Scientist: The target is the Integrase SAM-like N-terminal domain-containing protein from Xanthomonas: MTLSALIDRYVKDLGKFRPMSATRGNLKRCEESLGEREVTTLTGQDILTHIGQRKAGPATVTIELGFLDEVLAAGRSLWSMTIPDVATATRPVLRRAGAIAKPVSATGGRRRRSWTT

The starting nanobody, numbered sequentially, is: EVQLVESGGGLVRAGGSLRLSCAASLRPGSFGRLSMGWFRQDPGKEREFVAAILWGDGSTSYPDSVKGRFTISKDNARNAVYLQMNNLKPEDTAVYYCAVGLFRQTGLEFFFYWGQGTQVTVSS

Computed backbone of the complex, before any changes:
């Protein structure tokens, strides 16, 4: 199953319970870059290459990686797919490189989605 | 998958010059914050950073050991980088590896595609 096919299944099956326009929007760039990849063979290098080519700020990339991670997790948990946990595995190096935002500290209290960067 | 192909290594006398080339299988014209660079390695030692260029803005980085002698450049149309090595010294003898990494980072952990290496030998 390709990443595009997994995204389509995710949107179809979970769209019965909530709107999916934000999900589609935040996955658009990942789908353009990685959509034809087999999800079972995704590598950390695929994620690092995509993020390195992504023209967006750290806050936007953080949100997009989060949506990708949720789709891959759904493939594992809801549809019993053997999908490597590449989004989680790459976050430490991406954070150290400044490609994604730092976790919000306990004093930060802000739970709103970032619409900038 | 990205493939890196190095060329231009060889034997040269001290004070001489060599030009290394590395072609990448990235799509032509991709803008991004990927970098390409060069590391070198002596047997039994860790890879040492030599030069990097950020693909998007062309900014470069060098350690003091090669600054002023080595120049990295890129060719966007060919998805290639070049390392011009001038005033070579015997201590520049090593296997030189082309690599792709993230942003302006120079630490080894930020480079995640590697070429096969090309030998550079500088005789006294």
């Amino acid at each position: 199953m390709t990443l595009s096919a997994l995204i389509d299944r995710y949107v179809k099956d979970l769209g019965k319970f909530r709107p999916m326009s934000a999900t589609r929007g935040n996955l658009k760039r990942c789908e353009e870059s990685l959509g034809e990849r087999e999800v079972t063979t995704l590598t950390g290098q695929d994620i690092l290459t995509h993020i390195g080519q992504r023209k967006a700020g750290p806050a936007t990339v953080t949100i997009e990686l989060g949506f990708l991670d949720e789709v891959l997790a759904a493939g594992r948990s809801l549809w019993s797919m053997t999908i490597p946990d590449v989004a989680t595995a790459t976050r430490p190096v991406l954070r150290r490189a400044g490609a994604i935002a730092k976790p919000v500290s306990a004093t930060g209290g802000r739970r709103r989605r970032s619409w900038t960067t | 998958e990205v493939q890196l192909v190095e060329s231009g290594g060889g034997l040269v006398r001290a004070g001489g010059s060599l030009r290394l080339s590395c072609a990448a299988s990235l799509r032509p014209g991709s803008f991004g914050r990927l970098s390409m660079g060069w590391f070198r390695q002596d047997p039994g030692k860790e890879r040492e950073f030599v030069a990097a260029i950020l693909w998007g803005d062309g900014s470069t980085s060098y350690p003091d050991s090669v600054k002023g002698r080595f120049t990295i450049s890129k060719d966007n149309a060919r998805n290639a980088v070049y390392l011009q090595m001038n005033n070579l010294k015997p201590e520049d003898t090593a296997v030189y590896y082309c690599a792709v990494g993230l942003f302006r980072q120079t630490g080894l952990e930020f480079f995640f595609y590697w070429g096969q290496g090309t030998q550079v030998t500088v005789s006294s």

Colleague: Every structure and every gain or loss in affinity discussed here is a computational estimate, not a measurement.

Scientist: The first trial pairs Pro28Phe in the binder's CDR1 with Phe103Leu in CDR3. Pro28 has no stable target contact, while Phe103 lies against the target's Ala97, Gly98 and Ala99. What happens?

Colleague: The pair is expected to enhance affinity greatly and becomes the template, the design that further mutations build on. Leu103 covers the same three residues, Phe28 grazes the target's Gln53, and the binder's Arg27 gains a backbone hydrogen bond to that glutamine. Replacing proline may free CDR1 to settle closer, but neither mutation can be credited alone.

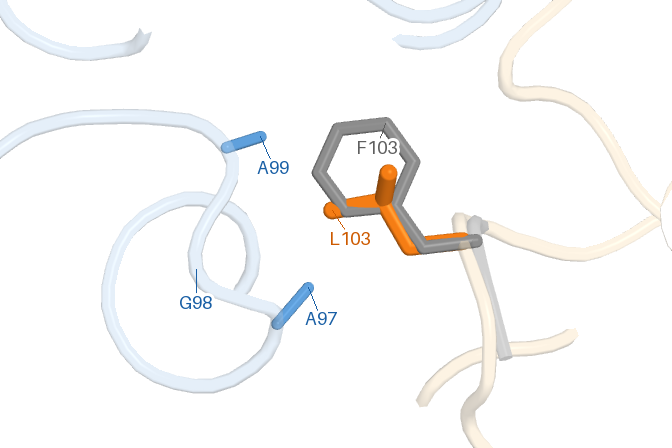
Phe103Leu by the target's Ala97, Gly98 and Ala99, with the old binder overlaid on the new pose (old side chain gray, new orange, target blue). Throughout, dashed lines are the polar contacts of just the one model drawn; the text goes by what most predictions agree on, which may be fewer bonds.

Scientist: Leu102 in CDR3 rests on the target's Ala97. What does Leu102Ala do?

Colleague: It is expected to reduce affinity sharply, so the template stands. No reliable binding pose emerges. Alanine probably leaves a gap where leucine fills a nonpolar part of the interface.

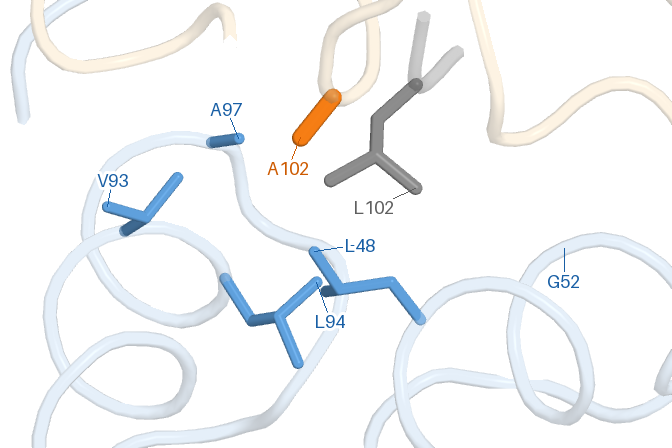
Leu102Ala with the target's Leu48, Gly52, Val93, Leu94 and Ala97.

Scientist: And Leu26Tyr with Phe110Ala? Leu26 in CDR1 touches the target's Thr49, and Phe110 in CDR3 covers its Val93, Arg96 and Ala97.

Colleague: A large reduction in affinity is expected, and both are dropped. The complex cannot be modelled with confidence. Stripping a broad aromatic ring from that target helix is a plausible cause, though the bulkier tyrosine could also contribute.

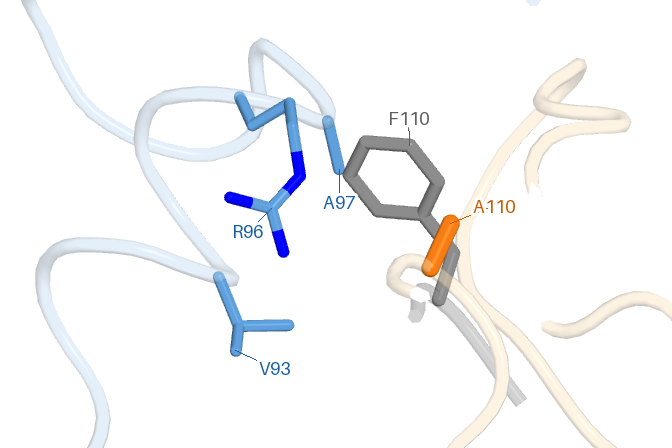
Phe110Ala with the target's Val93, Arg96 and Ala97.

Scientist: Gly32 in CDR1 only brushes the target's Gly52. How does Gly32Ser fare?

Colleague: It is expected to enhance affinity and joins the template. Ser32 hydrogen-bonds to the target's Gln53, as does the backbone of the binder's Gly29, and the binder's Leu34 gains contact with target Thr49. A small hydroxyl seems well suited to the glutamine's amide and may steady the surrounding loop.

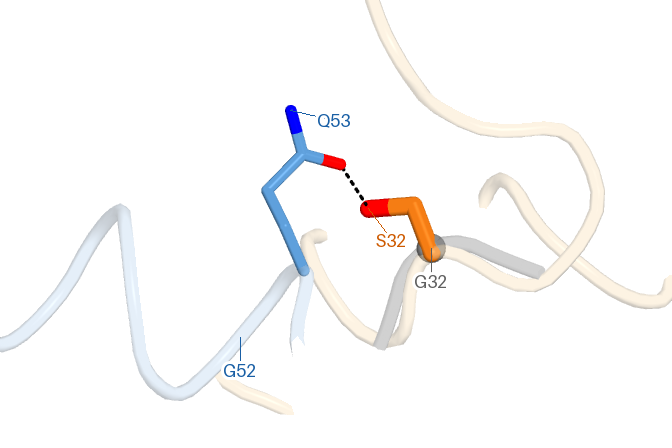
Gly32Ser with the target's Gly52 and Gln53.

Scientist: In the same loop, Phe28 grazes the target's Gln53 and Phe31 leans on its Lys55. What about Phe28Tyr with Phe31His?

Colleague: Together they are expected to reduce affinity, so neither is kept. Tyr28 still grazes the glutamine and His31 still meets the lysine, so the contacts do not explain the decline.

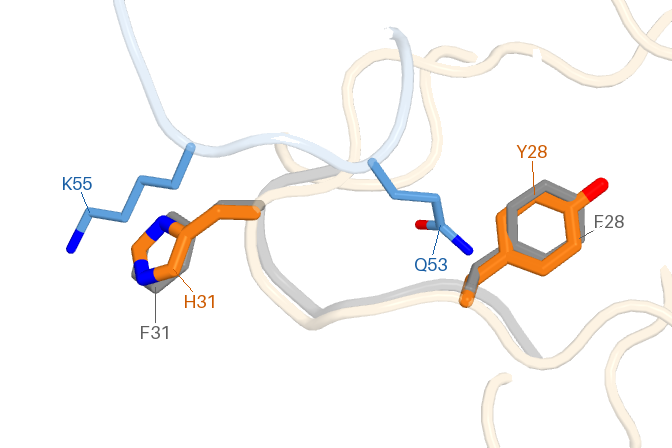
Phe31His and Phe28Tyr with the target's Gln53 and Lys55.

Scientist: Ser35 in CDR1 sits against the target's Trp115. What follows from Ser35Gly?

Colleague: Affinity is expected to fall steeply, and serine stays. Gly35 has no lasting target contact. CDR1 gains contacts with the target's Ile51 and Gly52, but in CDR3, Leu103 leaves target Gly98 and Ala99, and Gln105 loses its hydrogen bond to the target's Ala97 backbone. Serine may both support the tryptophan and keep the loops aligned, which flexible glycine would do poorly.

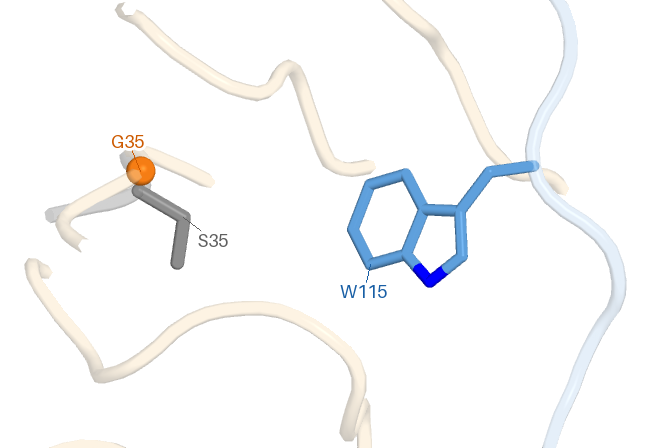
Ser35Gly with the target's Trp115.

Scientist: Gln105 both touches the target's Ala97 and hydrogen-bonds to its backbone. What is predicted for Gln105Asp?

Colleague: This mutation is expected to reduce affinity greatly and is discarded. It gives no dependable pose. An acid might seem suited to the target's nearby arginines, but aspartate is shorter and cannot donate a hydrogen bond through its side chain, so it probably cannot replace glutamine's link to the backbone.

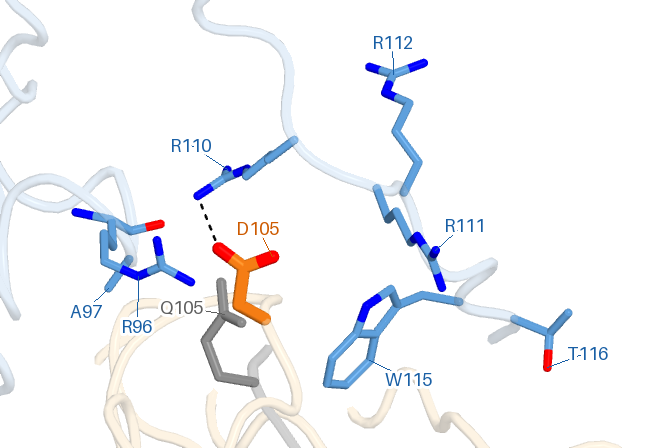
Gln105Asp with the target's Arg96, Ala97, Arg110, Arg111, Arg112, Trp115 and Thr116.

Scientist: Take Ile53Val in CDR2 with Leu103Ile. Ile53 skims the target's Trp115, and Leu103 spans its Ala97, Gly98 and Ala99.

Colleague: The expected result is a large reduction in affinity, leaving the template unchanged. Val53 loses the tryptophan, Ile103 only skims the target's Ala97, and the binder's Gln105 loses its hydrogen bond. Isoleucine branches next to the backbone, which may fit this spot poorly, but the shorter valine could share the blame.

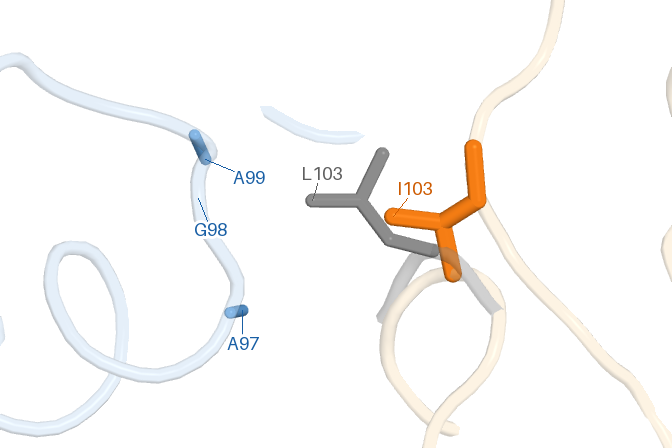
Leu103Ile with the target's Ala97, Gly98 and Ala99.

Scientist: Back at Gln105, with its packing and hydrogen bond to the target's Ala97, how does Gln105Thr compare?

Colleague: It is expected to reduce affinity, so glutamine remains. Thr105 keeps the packing without the hydrogen bond, and the binder's Gly29 loses its bond to target Gln53. The binder's Glu109 gains a salt bridge to target Arg96, and its Phe110 reaches target Thr116, but these evidently do not compensate. Like aspartate, threonine is probably too short.

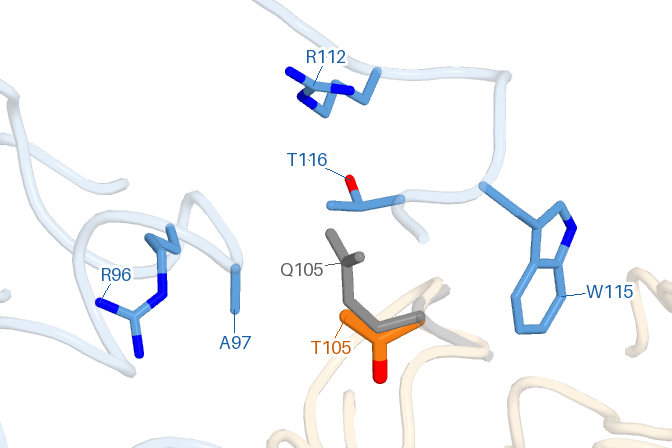
Gln105Thr with the target's Arg96, Ala97, Arg112, Trp115 and Thr116.

Scientist: Suppose Leu26Tyr comes with Ser61Phe in CDR2. Leu26 contacts the target's Thr49, and Ser61 its Trp115.

Colleague: That combination is expected to reduce affinity substantially and is not carried forward. Tyr26 still reaches the threonine, but Phe61 finds no stable partner. The binder also loses hydrogen bonds from Arg27 and Gln105, and Leu103 slips off the target's Gly98. Either larger ring might push the loops out of place.

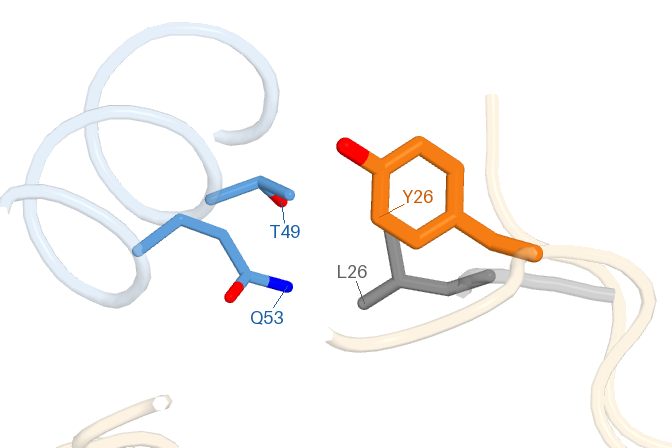
Leu26Tyr with the target's Thr49 and Gln53.

Scientist: What about Leu26Val with Phe31Val, where the old side chains rest on the target's Thr49 and Lys55, respectively?

Colleague: A steep reduction in affinity is expected, so the template holds. Val31 keeps the lysine contact, but Val26 loses the threonine, and the binder's Arg27, Gly29 and Ser32 all lose their hydrogen bonds to target Gln53. Leucine's reach may help hold CDR1 in place, although either valine could disturb the loop.

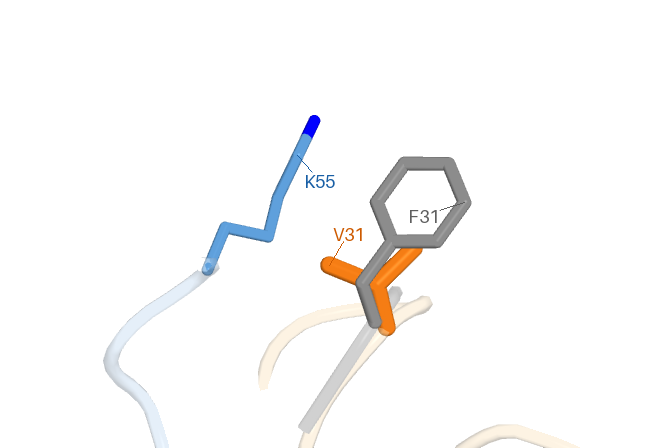
Phe31Val with the target's Lys55.

Scientist: Another trial combines Phe31Gln with Gly56Ser. Phe31 lies along the target's Lys55, while Gly56 in CDR2 has no regular target contact.

Colleague: These are expected to enhance affinity, and both enter the template. Gln31 keeps the lysine contact, Ser56 stays clear of the target, and the binder's Leu103 actually loses target Ala97 and Gly98. The contacts therefore do not account for the gain. A flexible polar side chain may suit the lysine, or serine may stiffen CDR2.

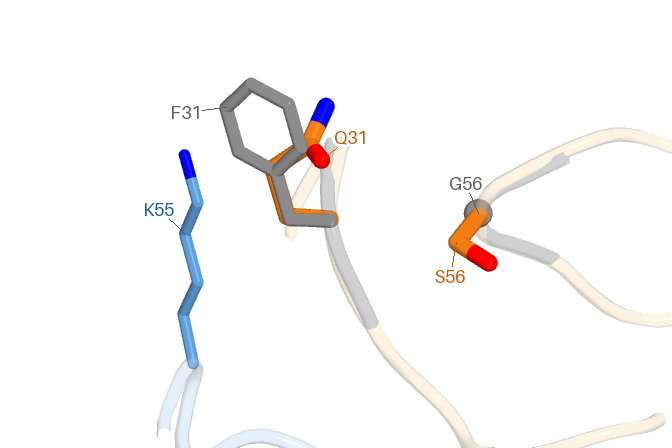
Phe31Gln and Gly56Ser with the target's Lys55.

Scientist: Consider Leu102Arg with Tyr113Gly in CDR3. Leu102 now touches the target's Leu48 and Ala97. Tyr113 lies on its Gln45 and hydrogen-bonds to that residue's backbone and to Thr49.

Colleague: They are expected to reduce affinity greatly, and neither is retained. No trustworthy pose is found. Arginine brings charge to a nonpolar patch, while glycine removes both a ring and a hydroxyl, so either could be responsible.

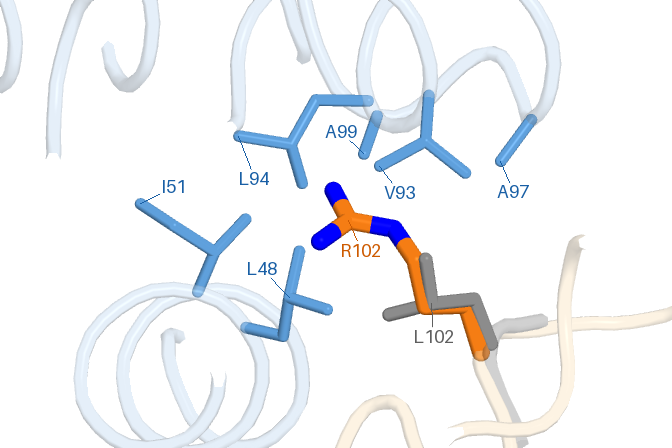
Leu102Arg, overlaid on the earlier design's pose, with the target's Leu48, Ile51, Val93, Leu94, Ala97 and Ala99.

Scientist: Arg104 in CDR3 runs along the target's Arg113, Ser114 and Trp115. It hydrogen-bonds to the Arg113 backbone and pairs backbone to backbone with Thr116. What does Arg104Ile do?

Colleague: Affinity is expected to decline, so arginine stays. Ile104 makes no persistent target contact, and the binder's Ser35, Ala52 and Leu54 all lose target Trp115, although Leu103 regains target Ala97. Arginine's long, hydrogen-bonding side chain probably holds the target's tail where those residues can meet it.

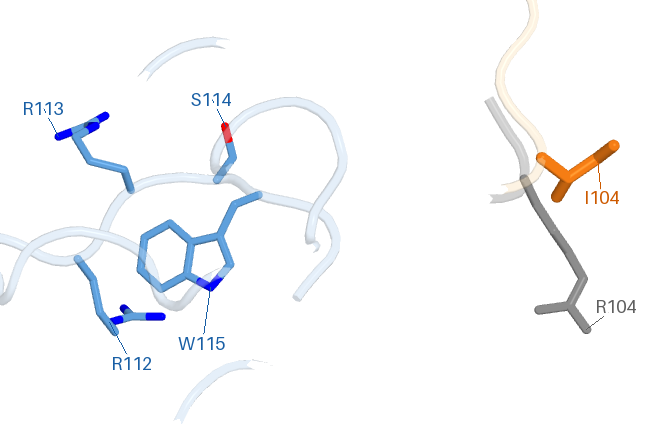
Arg104Ile with the target's Arg112, Arg113, Ser114 and Trp115.

Scientist: And Leu34His with Thr106Tyr? Leu34 in CDR1 covers the target's Thr49, Gly52 and Gln53. Thr106 in CDR3 touches its Trp115 and hydrogen-bonds to the Thr116 backbone through both side chain and backbone.

Colleague: A major reduction in affinity is expected, and the template is kept. The binder's placement becomes uncertain. Polar histidine may sit poorly against the helix, and tyrosine may be too large beside the tail, but their effects cannot be separated.

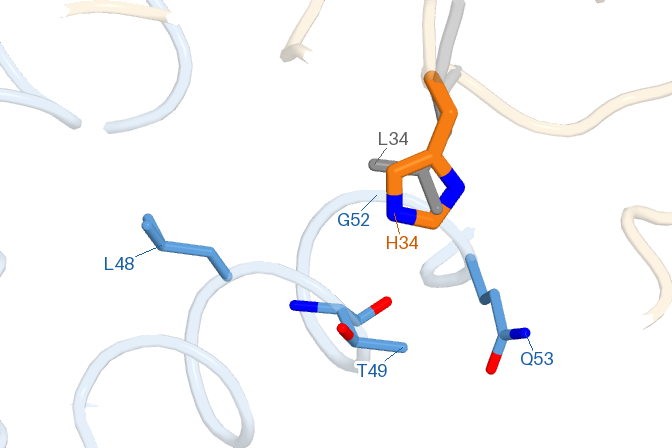
Leu34His with the target's Leu48, Thr49, Gly52 and Gln53.

Scientist: What about Leu102Phe with Thr106Ile? Leu102 contacts the target's Leu48 and Ala97, and Thr106 holds its Trp115 and Thr116.

Colleague: The pair is expected to reduce affinity markedly and is set aside. Phe102 does reach further, adding the target's Ile51, Gly52, Leu94 and Ala99. Ile106 keeps the tryptophan and backbone pairing and adds target Thr117, but lacks threonine's hydroxyl bond. The binder's Arg33 gains a hydrogen bond while Gln105 loses one. Crowding or the missing polar links may outweigh the extra packing.

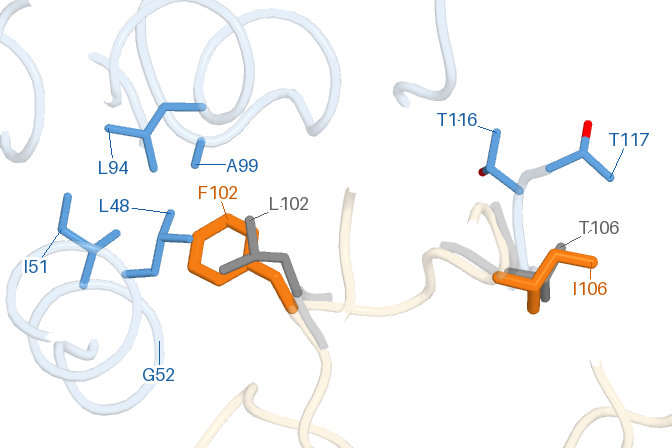
Leu102Phe and Thr106Ile with the target's Leu48, Ile51, Gly52, Leu94, Ala99, Thr116 and Thr117.

Scientist: Returning to Arg104, which contacts the target's tail from Arg113 to Thr116, how does Arg104Phe fare?

Colleague: It is expected to reduce affinity, so the template stays. Phe104 has no stable target contact, and the binder's Ser35, Ala52 and Leu54 again lose the tryptophan, despite extra packing by Leu102 and Leu103. As with isoleucine, hydrophobic bulk seems no substitute for arginine's reach and hydrogen bonding.

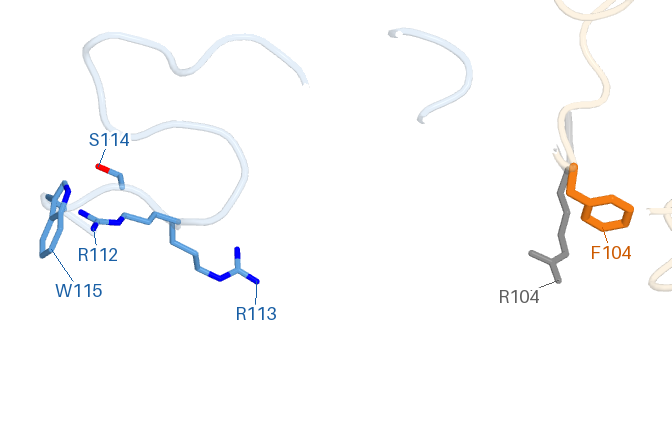
Arg104Phe with the target's Arg112, Arg113, Ser114 and Trp115.

Scientist: Which design is best overall?

Colleague: The one carrying Pro28Phe, Phe31Gln, Gly32Ser, Gly56Ser and Phe103Leu. Its interface is predicted with confidence, and its expected affinity is far above the starting design's: EVQLVESGGGLVRAGGSLRLSCAASLRFGSQSRLSMGWFRQDPGKEREFVAAILWSDGSTSYPDSVKGRFTISKDNARNAVYLQMNNLKPEDTAVYYCAVGLLRQTGLEFFFYWGQGTQVTVSS

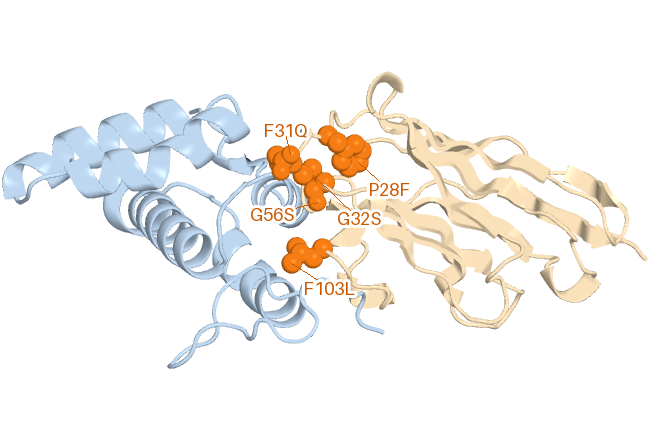
The whole final complex, with the target pale blue, the binder pale orange and side chains that differ from the start as orange spheres.

Scientist: So what does this target want from a binder?

Colleague: Along the target's helix from Gln45 to Gln53, the predictions favor hydrophobic cover from binder Leu26, Leu34, Phe112 and Tyr113, with Ser32 and the CDR1 backbone hydrogen-bonding to target Gln53. Around the target's Ala97, they favor leucines at binder positions 102 and 103, an aromatic ring at 110 and a long hydrogen-bond donor, glutamine, at 105. For the target's tail around Trp115, they favor binder Arg104 and Thr106, with small serines at 35 and 61.

The clearest mutations to avoid are those that shorten binder Leu102 or Gln105, remove the Ser35 side chain, or make Arg104 hydrophobic. The other preferences are less certain, since they rest on paired mutations or contacts alone. Extra contacts are not enough, as several designs gain some and are still expected to bind less tightly.